# Mutations in a minibinder against a bacterial NUDIX hydrolase

A proline in one of the target's loops stood out at this site, with aromatic side chains from separate binder helices gathered around it. The target was a bacterial NUDIX hydrolase, and the binder was a helical miniprotein of 87 residues. All structures and effects on binding described here came from computation, not experiment.

Target sequence: MKREYPDHPLVGVGAVIVKDGAVLLVQRAHDPGRGKWAMPGGRLRLGETLAQAARREAHEETGVEIEPGEALSVTDLIQRDDAGRIRYHYVLVDLLARYVGGEPRAGSDALDVRWVDARDLDAYPMPDRTRRVLEMGLARAAEE

Starting binder sequence: MRRRRRRGAADRELAEEILEYIERVRSGEADVNELYDFILRAGGRTDVNEKLEVIFEFDDDDDLTPEELRNEYVAVLEDVVRERLAQ

Structure prediction before any mutation:
């Protein structure tokens, strides 16, 4: 399924995986953004629930097992080209997820995987939306 | 009025700087990852970062070569920036 000029909206699923006040981040292996850190996630596949997609992506990218929970954020993304055609259309769903088990290790498309404590997030450049969602997940998990 | 003038001037200056950076990447004078880092730090409060993150971070395992992904990134970034300037 191609992401550029799609014939229907695509759904992206991100997982805010929390353990002991830290989130699990994945270090990008490929340009653009090689070496930068992001939350695990990917495209929803036909036939998957959001929770199934989050589990699959977390396992593929980090090797960990998770229990997905509530949605923290649902975001529309629509980007048009200069002719006004829809170049990208995503619905992005970010789920809170509890770490259940497994030793974190980088999947084939990642340089590294790391637990990053809430206090250390400022050291990791990232888009404001991503930071807000990670912080929401950390705060929500602390209430449990 | 004064809030709009200050913000609008800064946004235009940033947009022009990004467009110049894109041209340096296209010419080989700058690295796409340096541009990516600049965008993350300078554009962190705009939807520019959010759009690029979703497009390139969740689906960056497509069958595109690194060069094709670089070219797509700068083209999308240019479109987003020019759209903002036209507003």
């Amino acid at each position: 399924m191609k992401r550029e000029y799609p014939d229907h909206p695509l759904v992206g699923v991100g997982a805010v995986i929390v353990k002991d006040g830290a989130v699990l981040l994945v270090q990008r292996a490929h340009d653009p953004g090689r070496g930068k850190w992001a939350m695990p996630g990917g495209r929803l596949r036909l036939g998957e629930t959001l929770a199934q997609a989050a589990r699959r992506e977390a396992h593929e990218e980090t090797g960990v097992e998770i229990e997905p929970g509530e949605a923290l954020s649902v975001t529309d993304l629509i980007q048009r080209d200069d002719a006004g055609r829809i170049r990208y259309h995503y619905v992005l769903v970010d789920l809170l997820a509890r770490y259940v088990g497994g030793e974190p290790r980088a999947g084939s498309d990642a340089l590294d995987v790391r637990w990053v404590d809430a206090r250390d997030l400022d050291a990791y450049p990232m888009p404001d939306r991503t930071r807000r969602v990670l912080e929401m997940g950390l705060a929500r998990a602390a209430e449990e | 009025m004064r809030r709009r003038r200050r913000r609008g001037a800064a946004d235009r200056e940033l947009a022009e700087e990004i467009l110049e950076y894109i041209e340096r990447v296209r010419s080989g004078e700058a690295d796409v990852n340096e541009l990516y880092d600049f965008i993350l730090r300078a554009g962190g409060r705009t939807d520019v970062n959010e759009k690029l993150e979703v497009i390139f971070e969740f689906d960056d395992d497509d069958d595109l070569t690194p060069e094709e992904l670089r070219n797509e990134y700068v083209a999308v970034l240019e479109d987003v920036v020019r759209e903002r300037l036209a507003q």

In the starting model, binder Y36, F56 and F73's predecessor, Y73, surrounded that proline, target P32. Helix 2 of the binder also reached target K36 and the P125–P127 loop. Helix 3 lay across the strands bearing target G41, L77, Y90 and L92, while helix 4 ran past target Q79, R87 and Y88. Each design was made from the parent, meaning the best design up to that point, and compared with it. Mutations always refer to the binder.

1. Y73F+E83L was predicted to be harmless, and the parent stayed. Both positions lay in helix 4. Binder F73 rested against target P32 as the tyrosine had, suggesting that the ring made this contact without needing a hydroxyl. Binder E83 had only grazed target Q79, and the leucine was just as peripheral beside target R80 and D82.

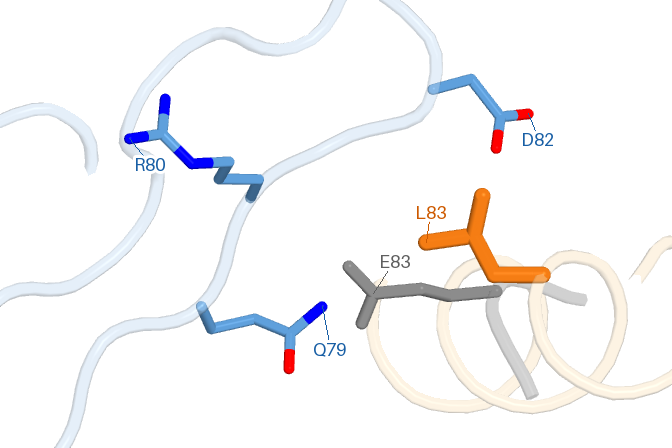
E83L near target Q79, R80 and D82, with the old side chain in gray, the new one in orange and target residues in blue. The close-ups each come from a single predicted structure, whose polar contacts are dashed; the text counts only contacts that most of the models share.

2. F56Q+E57I gave a predicted gain and became the parent. In helix 3, binder Q56 hydrogen-bonded to the backbone of target P32, where the phenylalanine had offered packing, although the position lost its backbone hydrogen bond to target R28. Binder E57 had leaned on R28, whereas the isoleucine settled against target G41 and L92. A branched hydrocarbon plausibly suited that nonpolar strand surface, but neither mutation was tested alone.

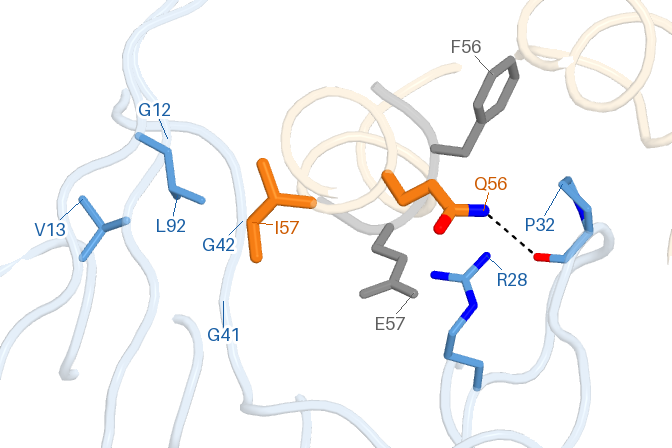
F56Q+E57I with target G12, R28, P32, G41, G42 and L92.

3. L40R was predicted to be severely damaging. The leucine in helix 2 had nestled among target K36, P125, M126 and P127. Arginine gave up that packing and brought a positive charge close to the target's K36. Lost hydrophobic contact and charge repulsion probably both contributed.

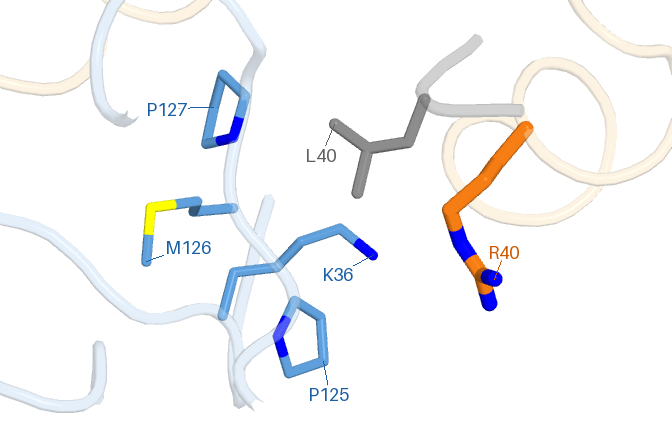
L40R beside target K36, P125, M126 and P127.

4. V32N+K51D produced a large predicted loss. Binder position 32 in helix 2 still touched target P32, and position 51 in helix 3 still touched target L77, so the direct contacts did not explain its size. Short polar groups may have sat poorly against these nonpolar partners. Elsewhere, binder Q56 came away from target R28, and binder V76 from target Y88.

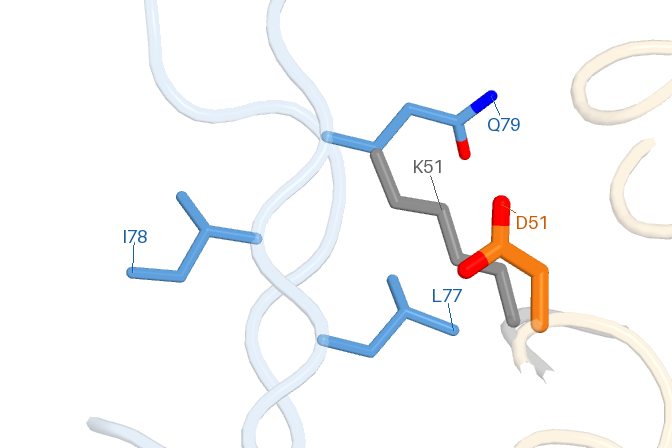
K51D alongside target L77, I78 and Q79.

5. A75T was predicted to be tolerated and was not carried forward. The alanine in helix 4 had scarcely reached target R87, and the larger threonine made fuller contact with it. Binder K51 also gained a hydrogen bond to target Q79, yet these additions brought no clear benefit.

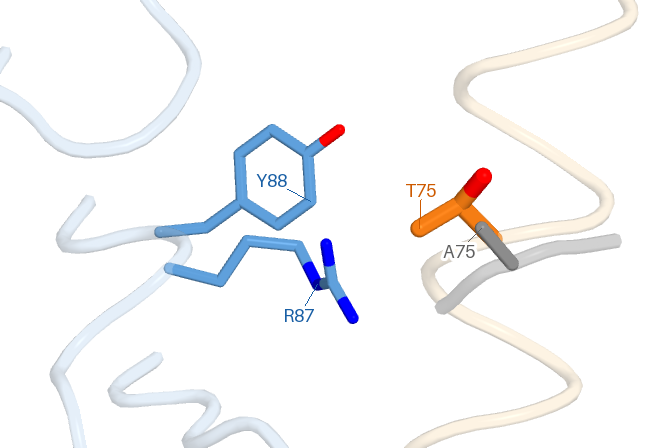
A75T next to target R87 and Y88.

6. L64A+A75V brought neither a predicted gain nor a loss, leaving the parent in place. Shortening binder L64, in the loop before helix 4, removed its contact with target R3, while the new valine leaned on target R87. The effects might have cancelled, or both might have been small, as the threonine result suggested for position 75.

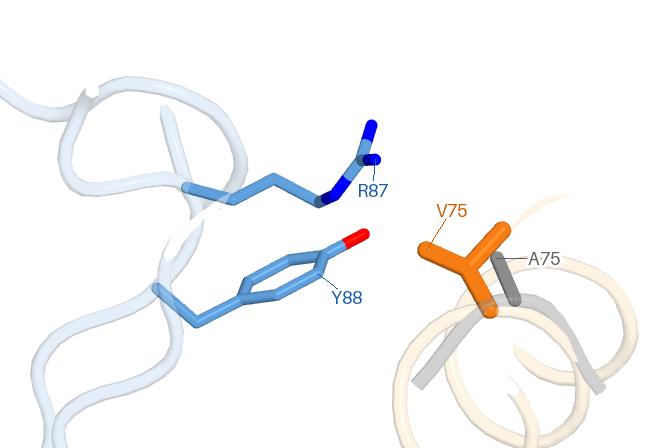
A75V next to target R87 and Y88.

7. K51V was expected neither to help nor to hurt, and was not kept. The lysine had lain against target L77, which the shorter valine only brushed. Position 51 therefore seemed not to require a positive charge. That made the loss in design 4 more likely to reflect the added aspartate, V32N or both than the removal of lysine.

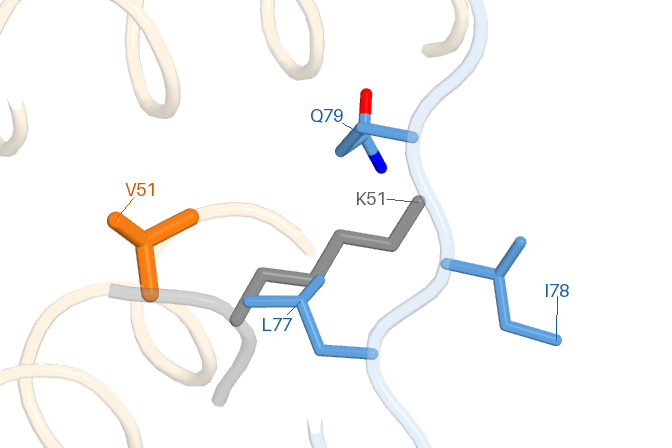
K51V alongside target L77, I78 and Q79.

8. F58V+E72F was predicted to be harmful. At the end of helix 3, binder F58 had spread across target L10, V11, G12, R43 and Y90. Valine kept only the Y90 contact and the backbone hydrogen bond to target R3. In helix 4, E72F traded a salt bridge with R3 for added packing against Y90. Uncovering the strand surface was a plausible cost, though the mutations were not separated.

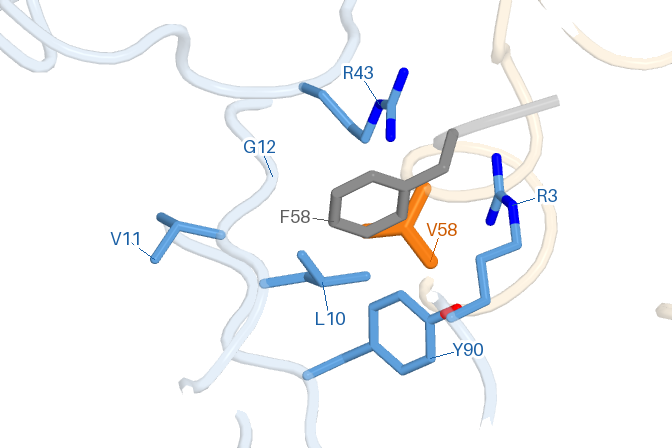
F58V among target R3, L10, V11, G12, R43 and Y90.

9. D59K+E83K was expected to hurt. Binder D59, in the loop after helix 3, had formed salt bridges with target R3 and R28. Lysine lost them and set its own positive charge beside R28, an apparently poor match for this basic patch. E83K also removed a hydrogen bond to target Q79 and may have shared the blame.

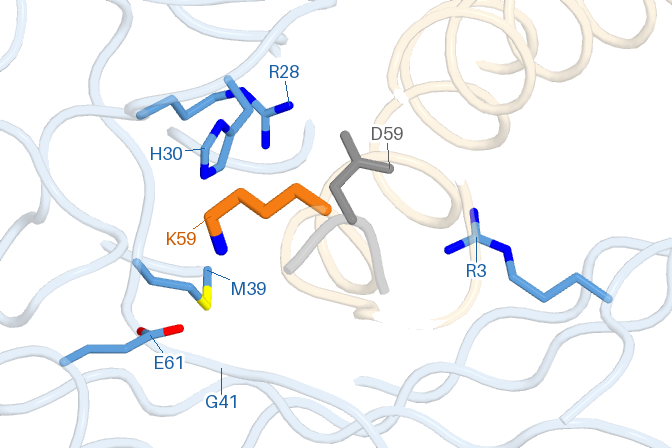
D59K with target R3, R28, H30, M39, G41 and E61.

10. Y36Q+E50Q led to a predicted loss. The ring of binder Y36 in helix 2 had covered target P32, G33 and K36, whereas glutamine only skimmed G33 and K36. In helix 3, binder Q50 kept the glutamate's contacts with target T75 and R129 but lacked its charge. The contacts pointed toward the missing ring, without excluding an electrostatic cost.

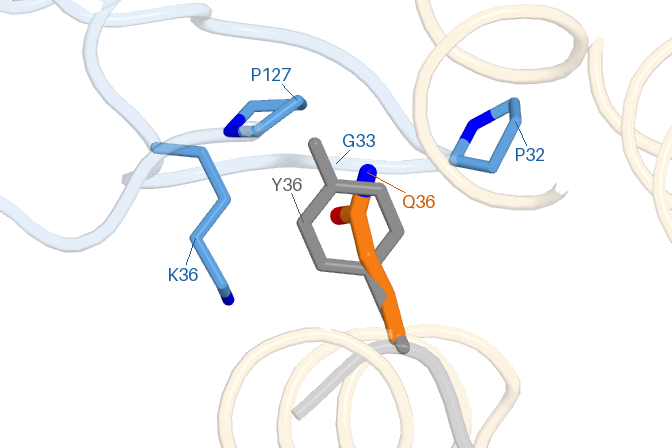
Y36Q beside target P32, G33, K36 and P127.

11. D79T was predicted to be helpful and was carried forward. The threonine in helix 4 stayed against target Q79 but gave up the aspartate's salt bridge with target R87. Nearby, binder V76 gained packing and a backbone hydrogen bond with Q79, and farther off, binder E50 paired with target R132. A closer fit of the helix along this strand may have outweighed the lost ion pair.

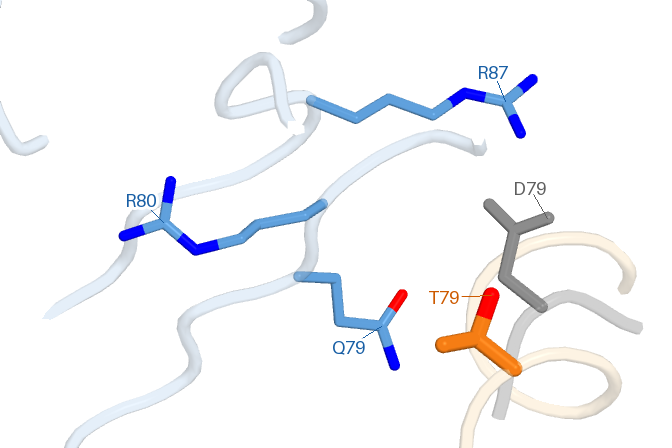
D79T near target Q79, R80 and R87.

12. With E53D came a predicted gain, and this design became the parent. Binder E53 in helix 3 had hydrogen-bonded to target T130 but lay close to the like-charged target D94. Aspartate, shorter by one methylene, avoided D94 in this model and kept the T130 bond. It added a hydrogen bond to the T130 backbone, a salt bridge with target R129 and contact with target P127. The same charge seemed better placed on a shorter side chain.

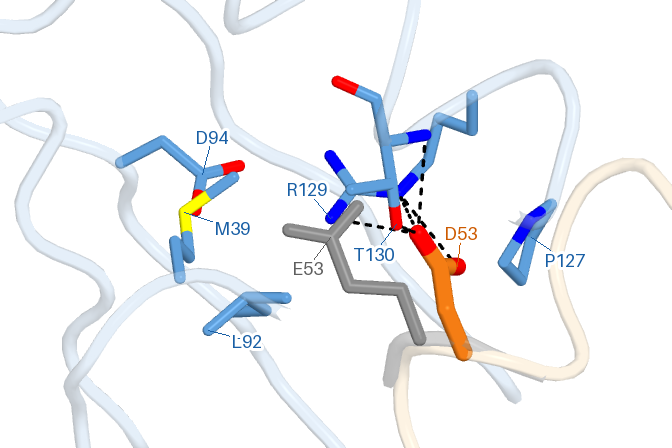
E53D among target L92, D94, P127, R129 and T130.

13. F58E+E72F was predicted to be damaging. Binder E58 formed salt bridges with target R3 and R43 and a hydrogen bond to target Y90, but left target L10, V11 and G12 behind. Binder F72 replaced the glutamate's polar bonds to R3 and Y90 with packing. The new ion pairs may not have made up for the ring at position 58. However, E72F was also present in design 8 and could have contributed to both losses.

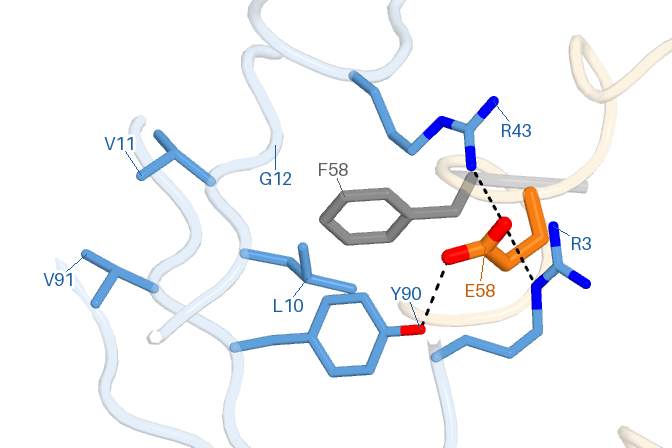
F58E among target R3, L10, V11, G12, R43 and Y90.

14. V76L+E83Q came out as a predicted loss. Binder V76 in helix 4 had fitted against target Q79 and Y88. Leucine kept those neighbors and reached target L77, but lost the backbone hydrogen bond to Q79. Binder Q83 bonded to the backbone of target R80, where the glutamate had lacked a lasting partner. The bulkier leucine may have disturbed the seating of the helix, though its effect was not isolated.

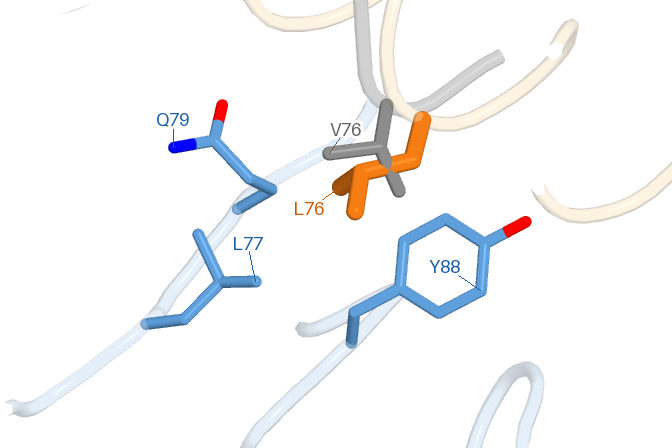
V76L with target L77, Q79 and Y88.

15. R70G+V76L was expected to hurt badly. The leucine made the same exchange of contacts as before. Binder R70 had no persistent contact with the target, and the glycine hardly met target P32. Glycine tends to destabilize helices, so a loosened helix 4 may have added to any cost of the leucine. Hydrogen bonds from binder I55 to target R3 and from binder Q56 to P32 also disappeared.

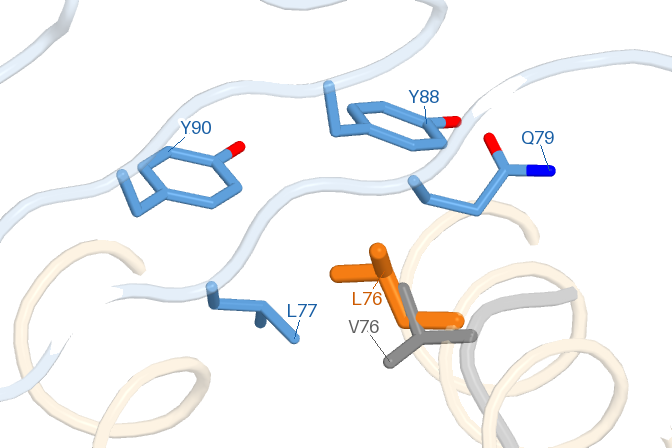
V76L with target L77, Q79, Y88 and Y90.

16. I55V+E83Q was predicted to be harmful. The valine in helix 3 retained the isoleucine's backbone hydrogen bond to target R3 and its contact with target Y90, and binder position 83 had no stable partner before or after. Neighboring binder V54 lost touch with Y90, but otherwise the contacts offered little explanation. E83Q, shared with design 14, could not be cleared.

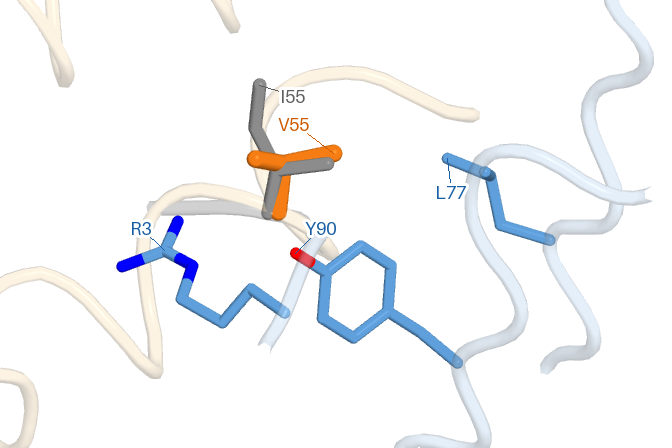
I55V near target R3, L77 and Y90.

17. E72N+Y73F was predicted to be advantageous and was kept. Binder E72 had made a salt bridge with target R3, a hydrogen bond to target Y90 and contact with target Y88, and the asparagine only grazed these residues. Binder F73 stayed on target P32. Elsewhere, binder V32 reached target D31 and binder N49 bonded to the backbone of target D128. The local contacts did not explain the gain, and the neutral result with Y73F in design 1 involved a different parent and companion mutation.

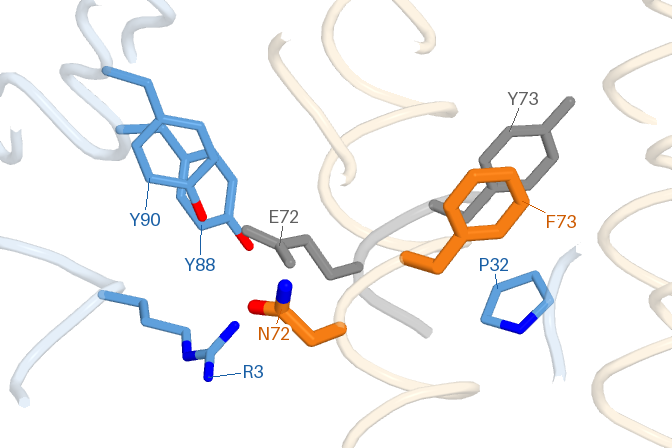
E72N+Y73F with target R3, P32, Y88 and Y90.

Design 17 was the best overall. It carried E53D+F56Q+E57I+E72N+Y73F+D79T and represented a large predicted gain over the starting binder.

Final binder sequence: MRRRRRRGAADRELAEEILEYIERVRSGEADVNELYDFILRAGGRTDVNEKLDVIQIFDDDDDLTPEELRNNFVAVLETVVRERLAQ

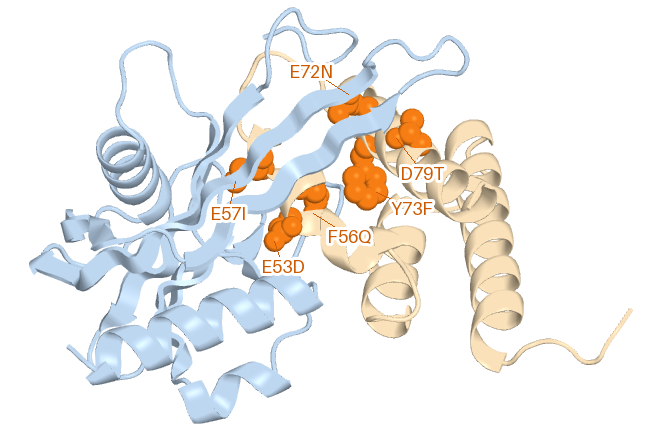
The whole final complex, with the target in pale blue, the binder in pale orange and side chains that differ from the start as orange spheres.

Taken together, the predictions favored hydrophobic coverage of the target's strands by helix 3. Binder V54 lay against target T75, L77, Y90 and L92, binder I57 against target G12, G41, G42 and L92, and the aromatic binder F58 across target L10–G12, R43 and Y90. In helix 2, they favored leucine at position 40 against the target's P125–P127 loop, the clearest preference from a single mutation. Around target P32, the preferred binder combination was a nonpolar V32, rings at 36 and 73, and a hydrogen-bonding Q56.

Among polar binder positions, the predictions favored an acid at 59 facing target R28, threonine at 79 against target Q79, and asparagine at 72 when paired with F73. They also preferred the shorter acid at 53, although it lay near target D94 again in the final model, leaving the reason uncertain. Binder position 75 tolerated threonine, and 51 tolerated valine. The predictions disfavored arginine at 40 beside target K36. On the weaker evidence of paired mutations, they also argued against lysine at 59, removing the rings at 36 or 58, phenylalanine at 72, leucine at 76, glycine at 70, and the combinations V32N+K51D and I55V+E83Q.